# Reading a minibinder's interface with an RNase III domain

A tryptophan flanked by an isoleucine and an arginine marks one end of a largely helical site on an RNase III domain-containing protein from the Leotiomyceta fungi. That protein is our target, and the binder is a 69-residue miniprotein with two helices.

Target sequence: MSSDMDKVKQCEAVIGYEFANKAFGLEALYNFPGYRREPGADAKKNDALAIFGEVVLLQNLCQEWYRLNLSIVEWTTIRQEVVNNEYLAKVGNNNGLDKCIILNSGATSVSDKTMATFVKALFGAVKLDGGDAAVAGVVRQLKLRYELLAC

Starting binder: SKGKLSKEDQKELEQLAEDLEEMWDAIDELVEEGINSEDLEKVHEEIQELINEFLDKVEKFILKVMEEN

The two are predicted to dock like this:
């Protein structure tokens, strides 16, 4: 129990957001394939959280695209470059999210698909716990939006 | 049951994954039409409507599943 909660707290530090309801943070952590839960933990894999988070991220990017008065062609570029597994995995790894999920199964690395799924699940959990303002804060902390929209 | 979704919930999850793909396809179509029309405000509004409808559906599912624990 404390080990999983320690991992949630590590993820919070990376994303710059403290869950008011830690259950959402645990839900995101347990959504990660291959994460070894503490004995007796109520483990449920809910892939809907990552599906939700993908669209939560899309919504934030769409709002930023419009706010910055970017073109429709630029929307296509932003969507393709941000909502893809390679980029999201790079963001997750560069910010240290791999350490948050702890490769306690003896695995030496996390696939792009797995890390991207975890990043999406975290955005989903953040949206459920803290709404759009929290999502925007995490986007800024991870420098996700800045890298694509700064040009 | 504690470690797995019910058969009904698993089917609903599979439908949500299909709905996600349909949403992406609809957004792509709106963007293609918007390039021709150059009506950015309309494209933005229609994309946001699709996104909001999908988000509402998935959020309800997630919260329902979490309560079923």
């Amino acid at each position: 129990m404390s080990s999983d909660m320690d991992k949630v707290k590590q993820c919070e530090a990376v994303i710059g957001y403290e869950f008011a309801n830690k259950a959402f943070g645990l839900e995101a952590l347990y959504n990660f394939p291959g994460y070894r839960r503490e004995p007796g933990a109520d483990a449920k894999k809910n892939d809907a959280l990552a599906i939700f988070g993908e669209v939560v991220l899309l919504q934030n990017l769409c709002q930023e695209w419009y706010r910055l008065n970017l073109s429709i062609v630029e929307w296509t570029t932003i969507r393709q470059e941000v909502v893809n597994n390679e980029y999201l995995a790079k963001v997750g790894n560069n910010n240290g999210l791999d350490k948050c999920i702890i490769l306690n199964s003896g695995a030496t690395s996390v696939s792009d698909k797995t890390m991207a799924t975890f990043v999406k699940a975290l955005f989903g959990a953040v949206k459920l716990d803290g709404g759009d303002a929290a999502v925007a804060g995490v986007v800024r902390q991870l420098k996700l939006r800045y890298e694509l929209l700064a040009c | 049951s504690k470690g797995k979704l019910s058969k009904e919930d698993q089917k609903e999850l599979e439908q949500l994954a299909e709905d996600l793909e349909e949403m992406w396809d609809a957004i792509d179509e709106l963007v293609e039409e918007g390039i021709n029309s150059e009506d950015l405000e309309k494209v933005h509004e229609e994309i946001q409507e699709l996104i909001n409808e999908f988000l509402d559906k998935v959020e309800k599912f997630i919260l329902k599943v979490m309560e079923e624990n």

All structures and changes in binding described here are computed predictions, unconfirmed by measurement. Each candidate adds mutations to the best binder so far, the incumbent, and is compared with it. The starting binder is the first incumbent.

## 1. K2W and E59W

What happens with tryptophans in the binder's N-terminal loop and second helix?

Result: The pair is predicted to weaken binding greatly and is dropped. Binder K2 only grazes the target's K44, whereas W2 lies against target E27, K45 and A48. Binder E59 touches the target's F52 and L128, but W59 keeps only F52, and binder M66 loses target E27. The rings may displace existing packing, though neither can be blamed alone.

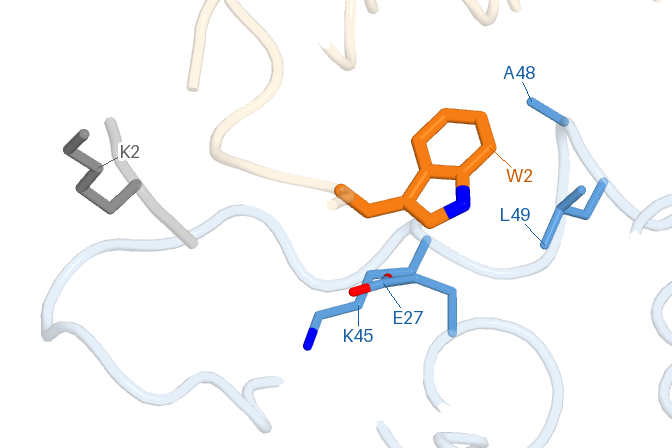
K2W near target E27, K45, A48 and L49, with the old binder laid onto the new pose, the old side chain gray, the new one orange and target residues blue. In every panel, a dashed line is a polar contact in that particular model; the text goes by what most predictions agree on, which may be fewer bonds.

## 2. F54Y and F61L

How does helix 2 respond when one phenylalanine gains a hydroxyl and another becomes leucine?

Result: This candidate ranks worse and is set aside. Binder Y54 still meets the target's I51 and V55, but L61 loses the contact F61 makes with target A48. Binder W24 also loses its hydrogen bond to target E54. A shorter side chain or a hydroxyl in greasy surroundings could each be responsible.

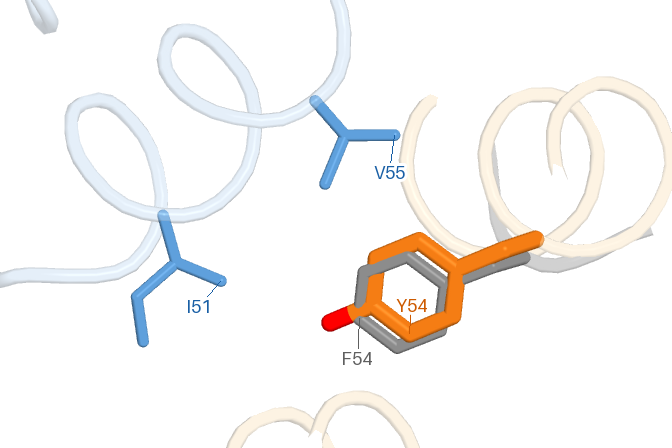
F54Y beside target I51 and V55.

## 3. L20A and H44Q

What follows from alanine in helix 1 and glutamine in helix 2?

Result: The mutations are predicted to be deleterious, so the incumbent stays. Binder L20 rests on the target's I51, which A20 scarcely reaches. Binder Q44 keeps the histidine's contacts with target W65 and Y66 but loses C62, as does binder I47. The W24 hydrogen bond to target E54 disappears too. Thinner packing on both helices is a plausible cause.

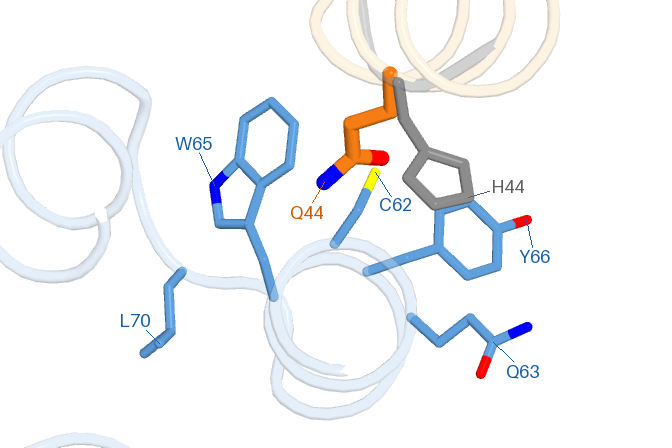
H44Q among target C62, Q63, W65, Y66 and L70.

## 4. K2Y and H44L

How do tyrosine near the N-terminus and leucine at position 44 compare with the original residues?

Result: They are predicted to be neutral and are not kept. Binder Y2 merely brushes the target's Y30, while L44 holds target W65 and Y66 without C62. Binder I27 gains target W75. Losing the contact between position 44 and C62 need not be costly, then, which casts suspicion on L20A in candidate 3.

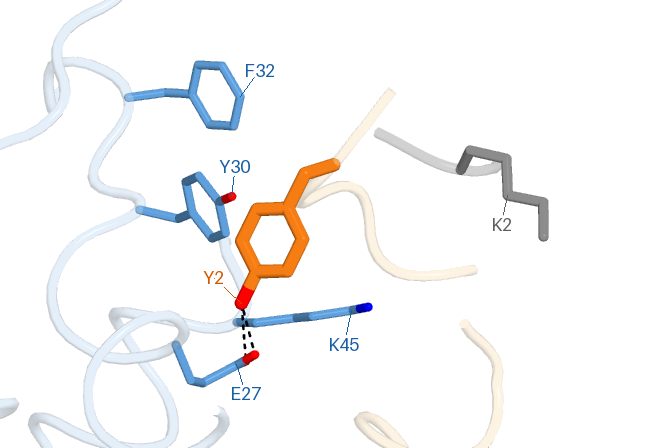
K2Y near target E27, Y30, F32 and K45, with the old binder laid onto the new pose.

## 5. G3H and H44F

What if the loop's glycine becomes histidine and position 44 becomes phenylalanine?

Result: The pair is predicted to strengthen binding, and this candidate becomes the incumbent. Binder G3 hardly touches the target, but H3 hydrogen-bonds to target E27, leans on Y30 and pairs its backbone with K45. The binder's K2 gains a backbone hydrogen bond to the same lysine. Binder F44 adds target Q63 to the C62, W65 and Y66 patch. An anchored loop and a broader ring contact may both help.

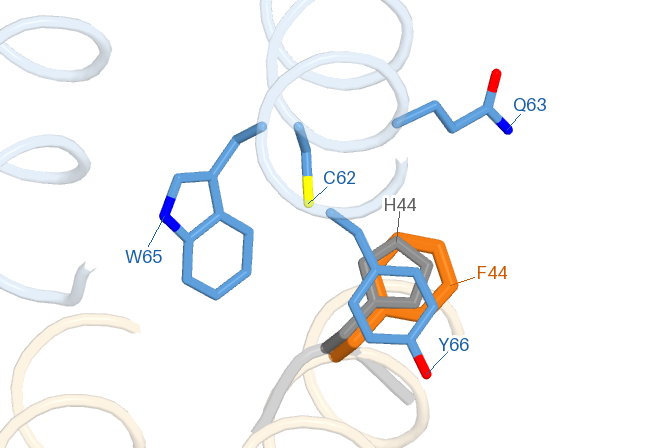
H44F beside target C62, Q63, W65 and Y66.

## 6. L13K and E41L

What comes of trading leucine for a charge in helix 1, and a charge for leucine in helix 2?

Result: The candidate ranks worse and is discarded. Binder L13 nestles against the target's D47, A48 and I51, whereas K13 makes only glancing contacts. Binder L41 touches target Y66 just as E41 does. The loop's K2 and H3 lose their hydrogen bonds to target K45 and E27, respectively, suggesting that the leucine at 13 helps seat this end of the binder.

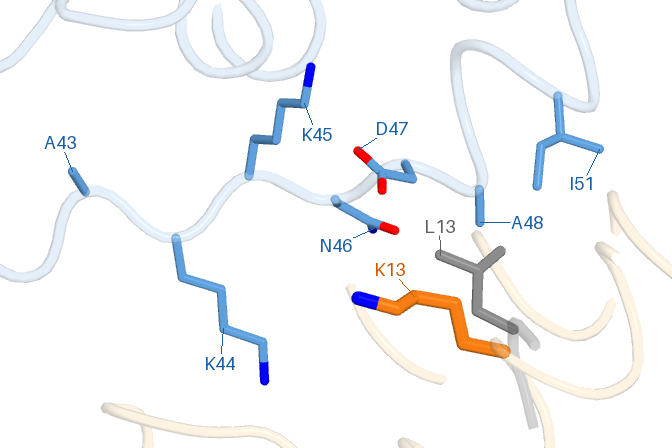
L13K near target A43, K44, K45, N46, D47, A48 and I51.

## 7. I47L and V58A

What do a leucine and an alanine in helix 2 change?

Result: They are predicted to be beneficial, and both are carried forward in a new incumbent. Binder I47 by now only skims the target's C62, while L47 reaches C62, W65 and W75. Binder A58 keeps the valine's contact with target F52. Binder L16 gains target I51, and Q48 hydrogen-bonds to target Q59. Leucine branches farther from the backbone and may fit better, and both new residues favor helices, so the credit cannot be divided.

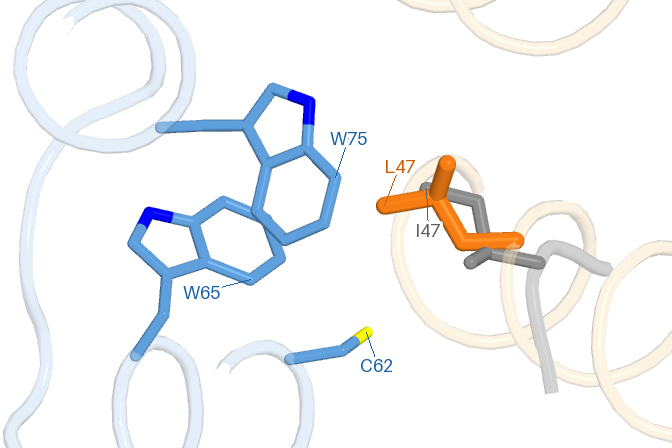
I47L beside target C62, W65 and W75.

## 8. L40A and Q48L

How does helix 2 fare with alanine at 40 and leucine at 48?

Result: Both together are predicted to be tolerated, and the incumbent stays. Binder A40 still touches the target's W65 and I72. Binder L48 exchanges the glutamine's hydrogen bonds to target Q59 and Q63 for a nonpolar contact with C62. Exposed hydrogen bonds compete with water, which may make them inexpensive to replace.

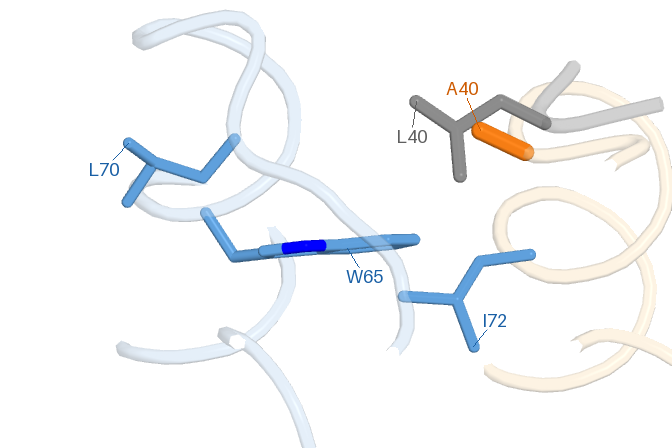
L40A near target W65, L70 and I72.

## 9. L16K and L40D

What happens when a leucine in each helix becomes charged?

Result: The pair is predicted to be severely damaging and is rejected. Binder K16 loses the leucine's hold on target I51, and D40 keeps target I72 but loses W65. The binder shifts, and its N-terminal loop gives up hydrogen bonds to target E27 and K45. Since alanine is tolerated at 40, any harm there probably reflects the cost of placing a charge against nonpolar side chains.

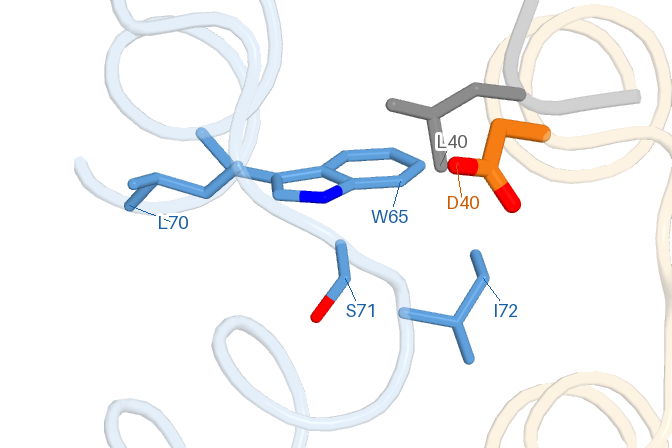
L40D near target W65, L70, S71 and I72.

## 10. K7P and Q48M

What is the effect of proline early in helix 1 and methionine in helix 2?

Result: The prediction is neutral, and neither is adopted. Binder P7 cannot make the lysine's salt bridge to target D42. Binder M48 lies against target C62 and Q63 in place of the glutamine's hydrogen bonds. Proline is often accommodated in a helix's first turn, and these polar contacts appear dispensable.

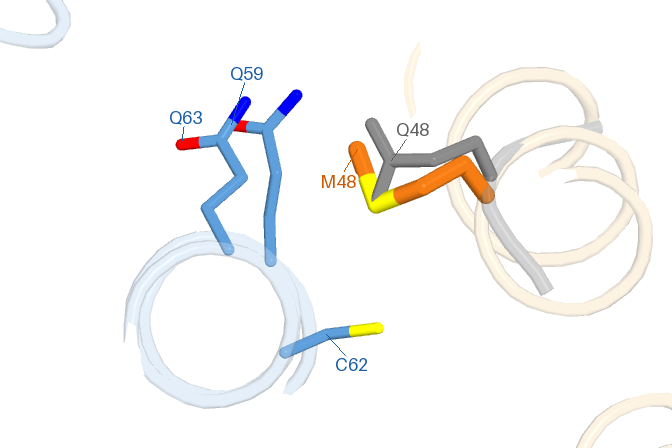
Q48M beside target Q59, C62 and Q63.

## 11. Q10R and F44N

How do arginine in helix 1 and asparagine at position 44 perform?

Result: The candidate ranks about the same, leaving the incumbent in place. Binder R10 still touches the target's A43 but loses the glutamine's hydrogen bond to its backbone. Of the phenylalanine's partners, N44 retains only target Y66. The contacts do not explain why this costs so little, but it hints that G3H matters more than H44F in candidate 5.

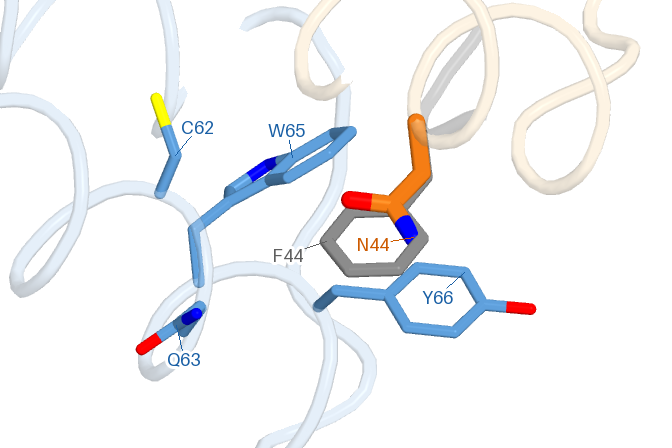
F44N near target C62, Q63, W65 and Y66.

## 12. D28N and F44W

What if helix 1 loses a negative charge while position 44 gets a larger ring?

Result: The mutations are predicted to be tolerated without gain and are not kept. The salt bridge from binder D28 to the target's R79 becomes a hydrogen bond from N28. Binder W44 covers the same target residues as F44, namely C62, Q63, W65 and Y66, so the extra bulk seems to add little.

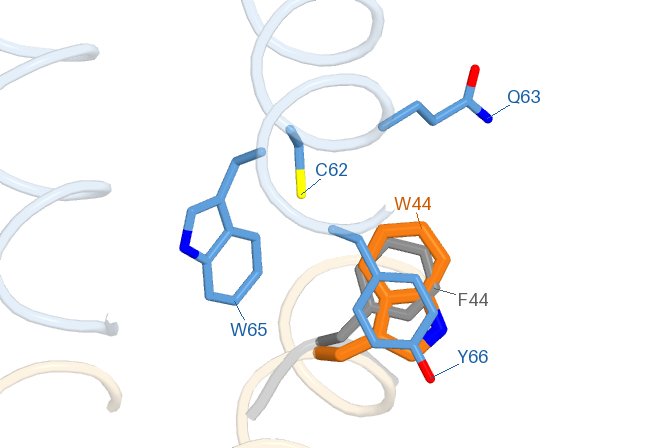
F44W beside target C62, Q63, W65 and Y66.

## 13. Q10R and L47F

What does arginine at 10 do alongside phenylalanine at 47?

Result: This candidate ranks far worse and is dropped. It cannot be placed reliably on the target, so its contacts are unknown. Q10R is tolerated in candidate 11, which points to L47F. The space among the target's C62, W65 and W75 that holds the leucine may be too tight for a rigid ring.

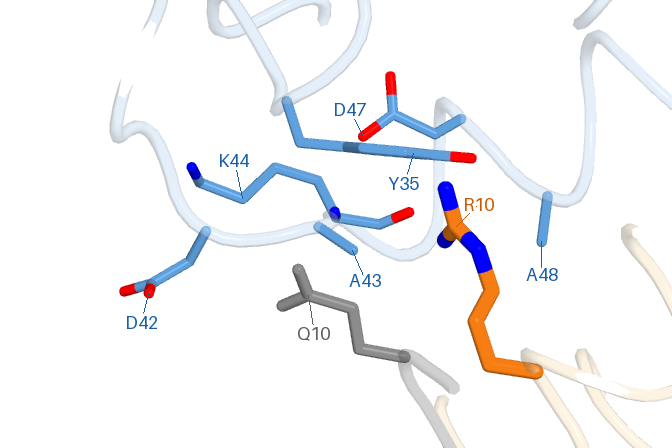
Q10R near target Y35, D42, A43, K44, D47 and A48, with the variant laid onto the earlier design's pose.

## 14. A17I and V65S

What follows from isoleucine in helix 1 and serine late in helix 2?

Result: Binding is predicted to weaken, so the incumbent stands. Binder I17 makes fuller contact with the target's I51 than alanine does, but S65 loses the valine's contact with target K45. Binder K2 and H3 also lose their hydrogen bonds to that lysine, and H3 its bond to target E27. The valine may support this cluster, or the isoleucine may push it out of register.

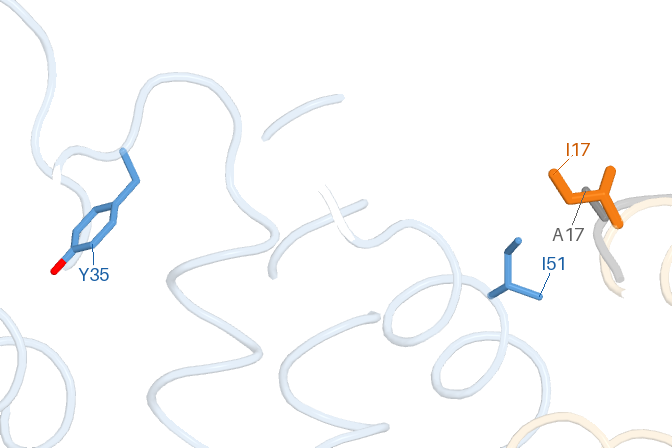
A17I beside target Y35 and I51.

## 15. W24M and G34R

How does helix 1 do with methionine for tryptophan and arginine for glycine?

Result: The pair is predicted to be neutral and is not carried forward. Binder M24 keeps the target's L58 and R79 while giving up V83 and the hydrogen bond to E54. Binder R34, like the glycine, only grazes target I72. A flexible nonpolar side chain apparently covers enough of the tryptophan's patch.

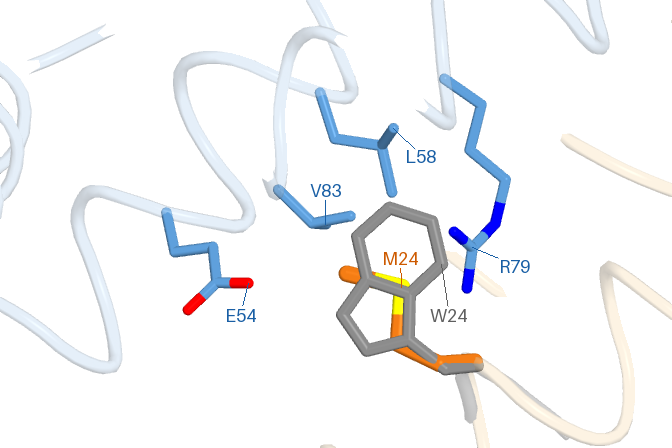
W24M among target E54, L58, R79 and V83.

## 16. L5D and F44W

What happens when aspartate in the N-terminal loop accompanies tryptophan at 44?

Result: The combination is predicted to be deleterious and is set aside. Binder L5 lies along the target's A43, K44 and K45 and pairs its backbone with A43, whereas D5 makes no lasting contact. The loop's K2 and H3 lose hydrogen bonds, and W44 misses target W65. Because F44W is tolerated in candidate 12, L5D is the likelier cause, despite a new salt bridge from binder D9 to target K44.

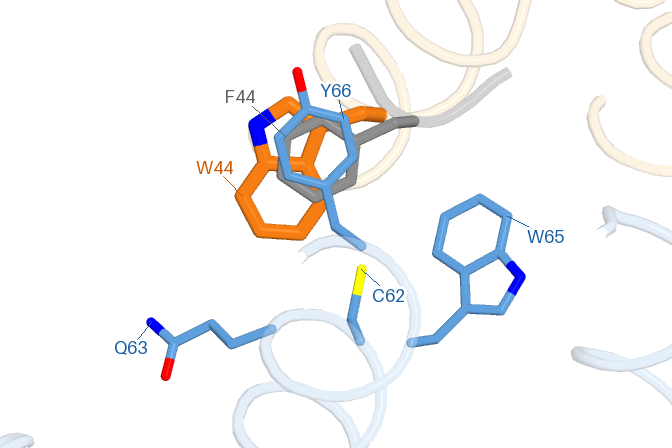
F44W near target C62, Q63, W65 and Y66.

## 17. L20F and E21I

What do phenylalanine and isoleucine do at adjacent positions in helix 1?

Result: They are predicted to weaken binding drastically and are discarded. No dependable bound arrangement emerges. In the incumbent, L20 lightly touches the target's I51, E54 and V55, while E21 has no stable partner. A ring at 20 might crowd the interface, or isoleucine might disturb the helix, but contacts cannot settle this.

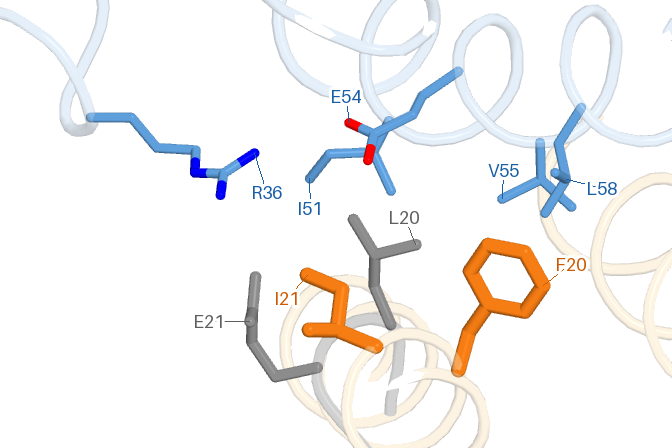
L20F and E21I near target R36, I51, E54, V55 and L58, with the variant laid onto the earlier design's pose.

## 18. E14D and E41P

What if a glutamate in each helix is replaced, one by aspartate and one by proline?

Result: The ranking is essentially unchanged, and the incumbent remains. Binder E14 has no regular partner, and D14 just brushes the target's Y35. Position 41 only skims target Y66 with either residue. Both lie at the margin of the interface, which probably explains the tolerance.

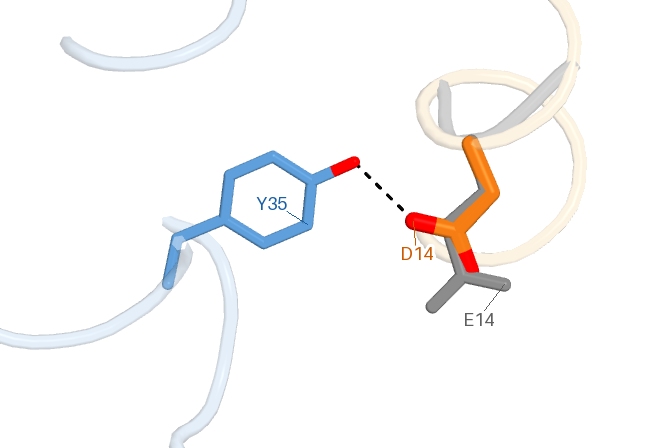
E14D near target Y35.

## 19. D28N and E59K

How does asparagine at 28 combine with a charge reversal at 59?

Result: The pair is predicted to be tolerated and is not adopted. Binder N28 again hydrogen-bonds to the target's R79. Binder K59 touches target F52 and L128 just as the glutamate does, suggesting that a flexible carbon chain matters more here than the charge at its tip.

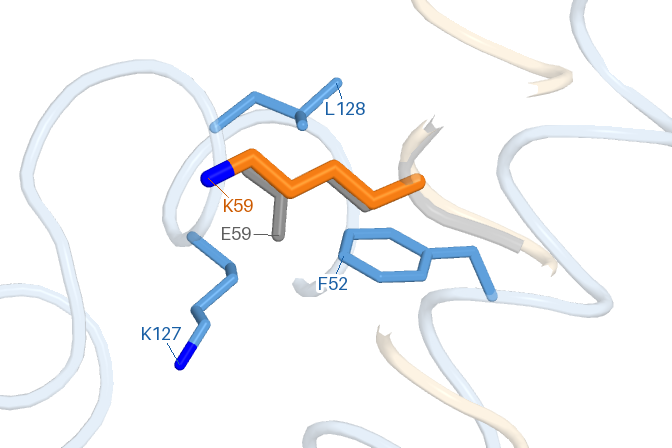
E59K beside target F52, K127 and L128.

## What this target favors

The best design is candidate 7, which carries G3H, H44F, I47L and V58A. It ranks far better than the starting binder, and its interface is predicted with confidence.

Final binder: SKHKLSKEDQKELEQLAEDLEEMWDAIDELVEEGINSEDLEKVFEELQELINEFLDKAEKFILKVMEEN

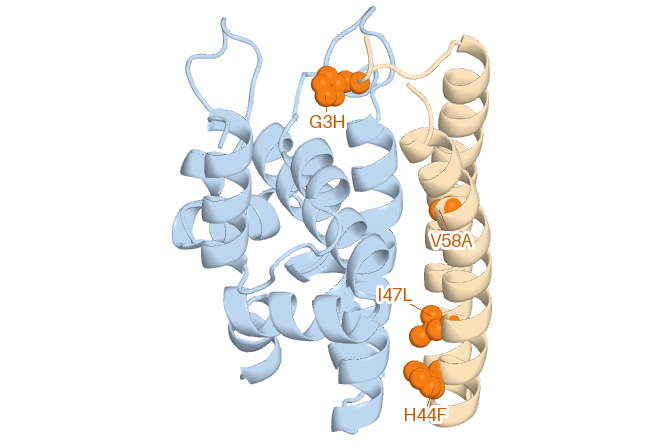
The final complex, with the target pale blue, the binder pale orange and side chains that differ from the start shown as orange spheres.

Because mutations come in pairs, the lessons for single positions are inferences. The predictions favor a continuous nonpolar face: binder L13 and L16 at the target's I51, M23, F54 and L55 at target V55, and A58 and I62 at target F52. Leucine at 47 appears well sized for the target's C62, W65 and W75.

They also favor an anchored N-terminal loop, with H3 bonded to target E27, the loop backbone paired with target A43 and K45, and nonpolar L5 and V65 alongside. Every candidate recorded as losing the H3 bond ranks worse.

There is more latitude elsewhere. Binder position 44 accepts several sizes and polarities, 24 takes tryptophan or methionine, 40 leucine or alanine, 48 glutamine or a nonpolar chain, and 59 either charge. The salt bridges from binder K7 and D28 seem optional.

The predictions argue against charges replacing the leucines at 5, 13, 16 and 40, against shrinking the side chains at 20, 61 and 65, and against bulky rings at 20, 47 and possibly 59.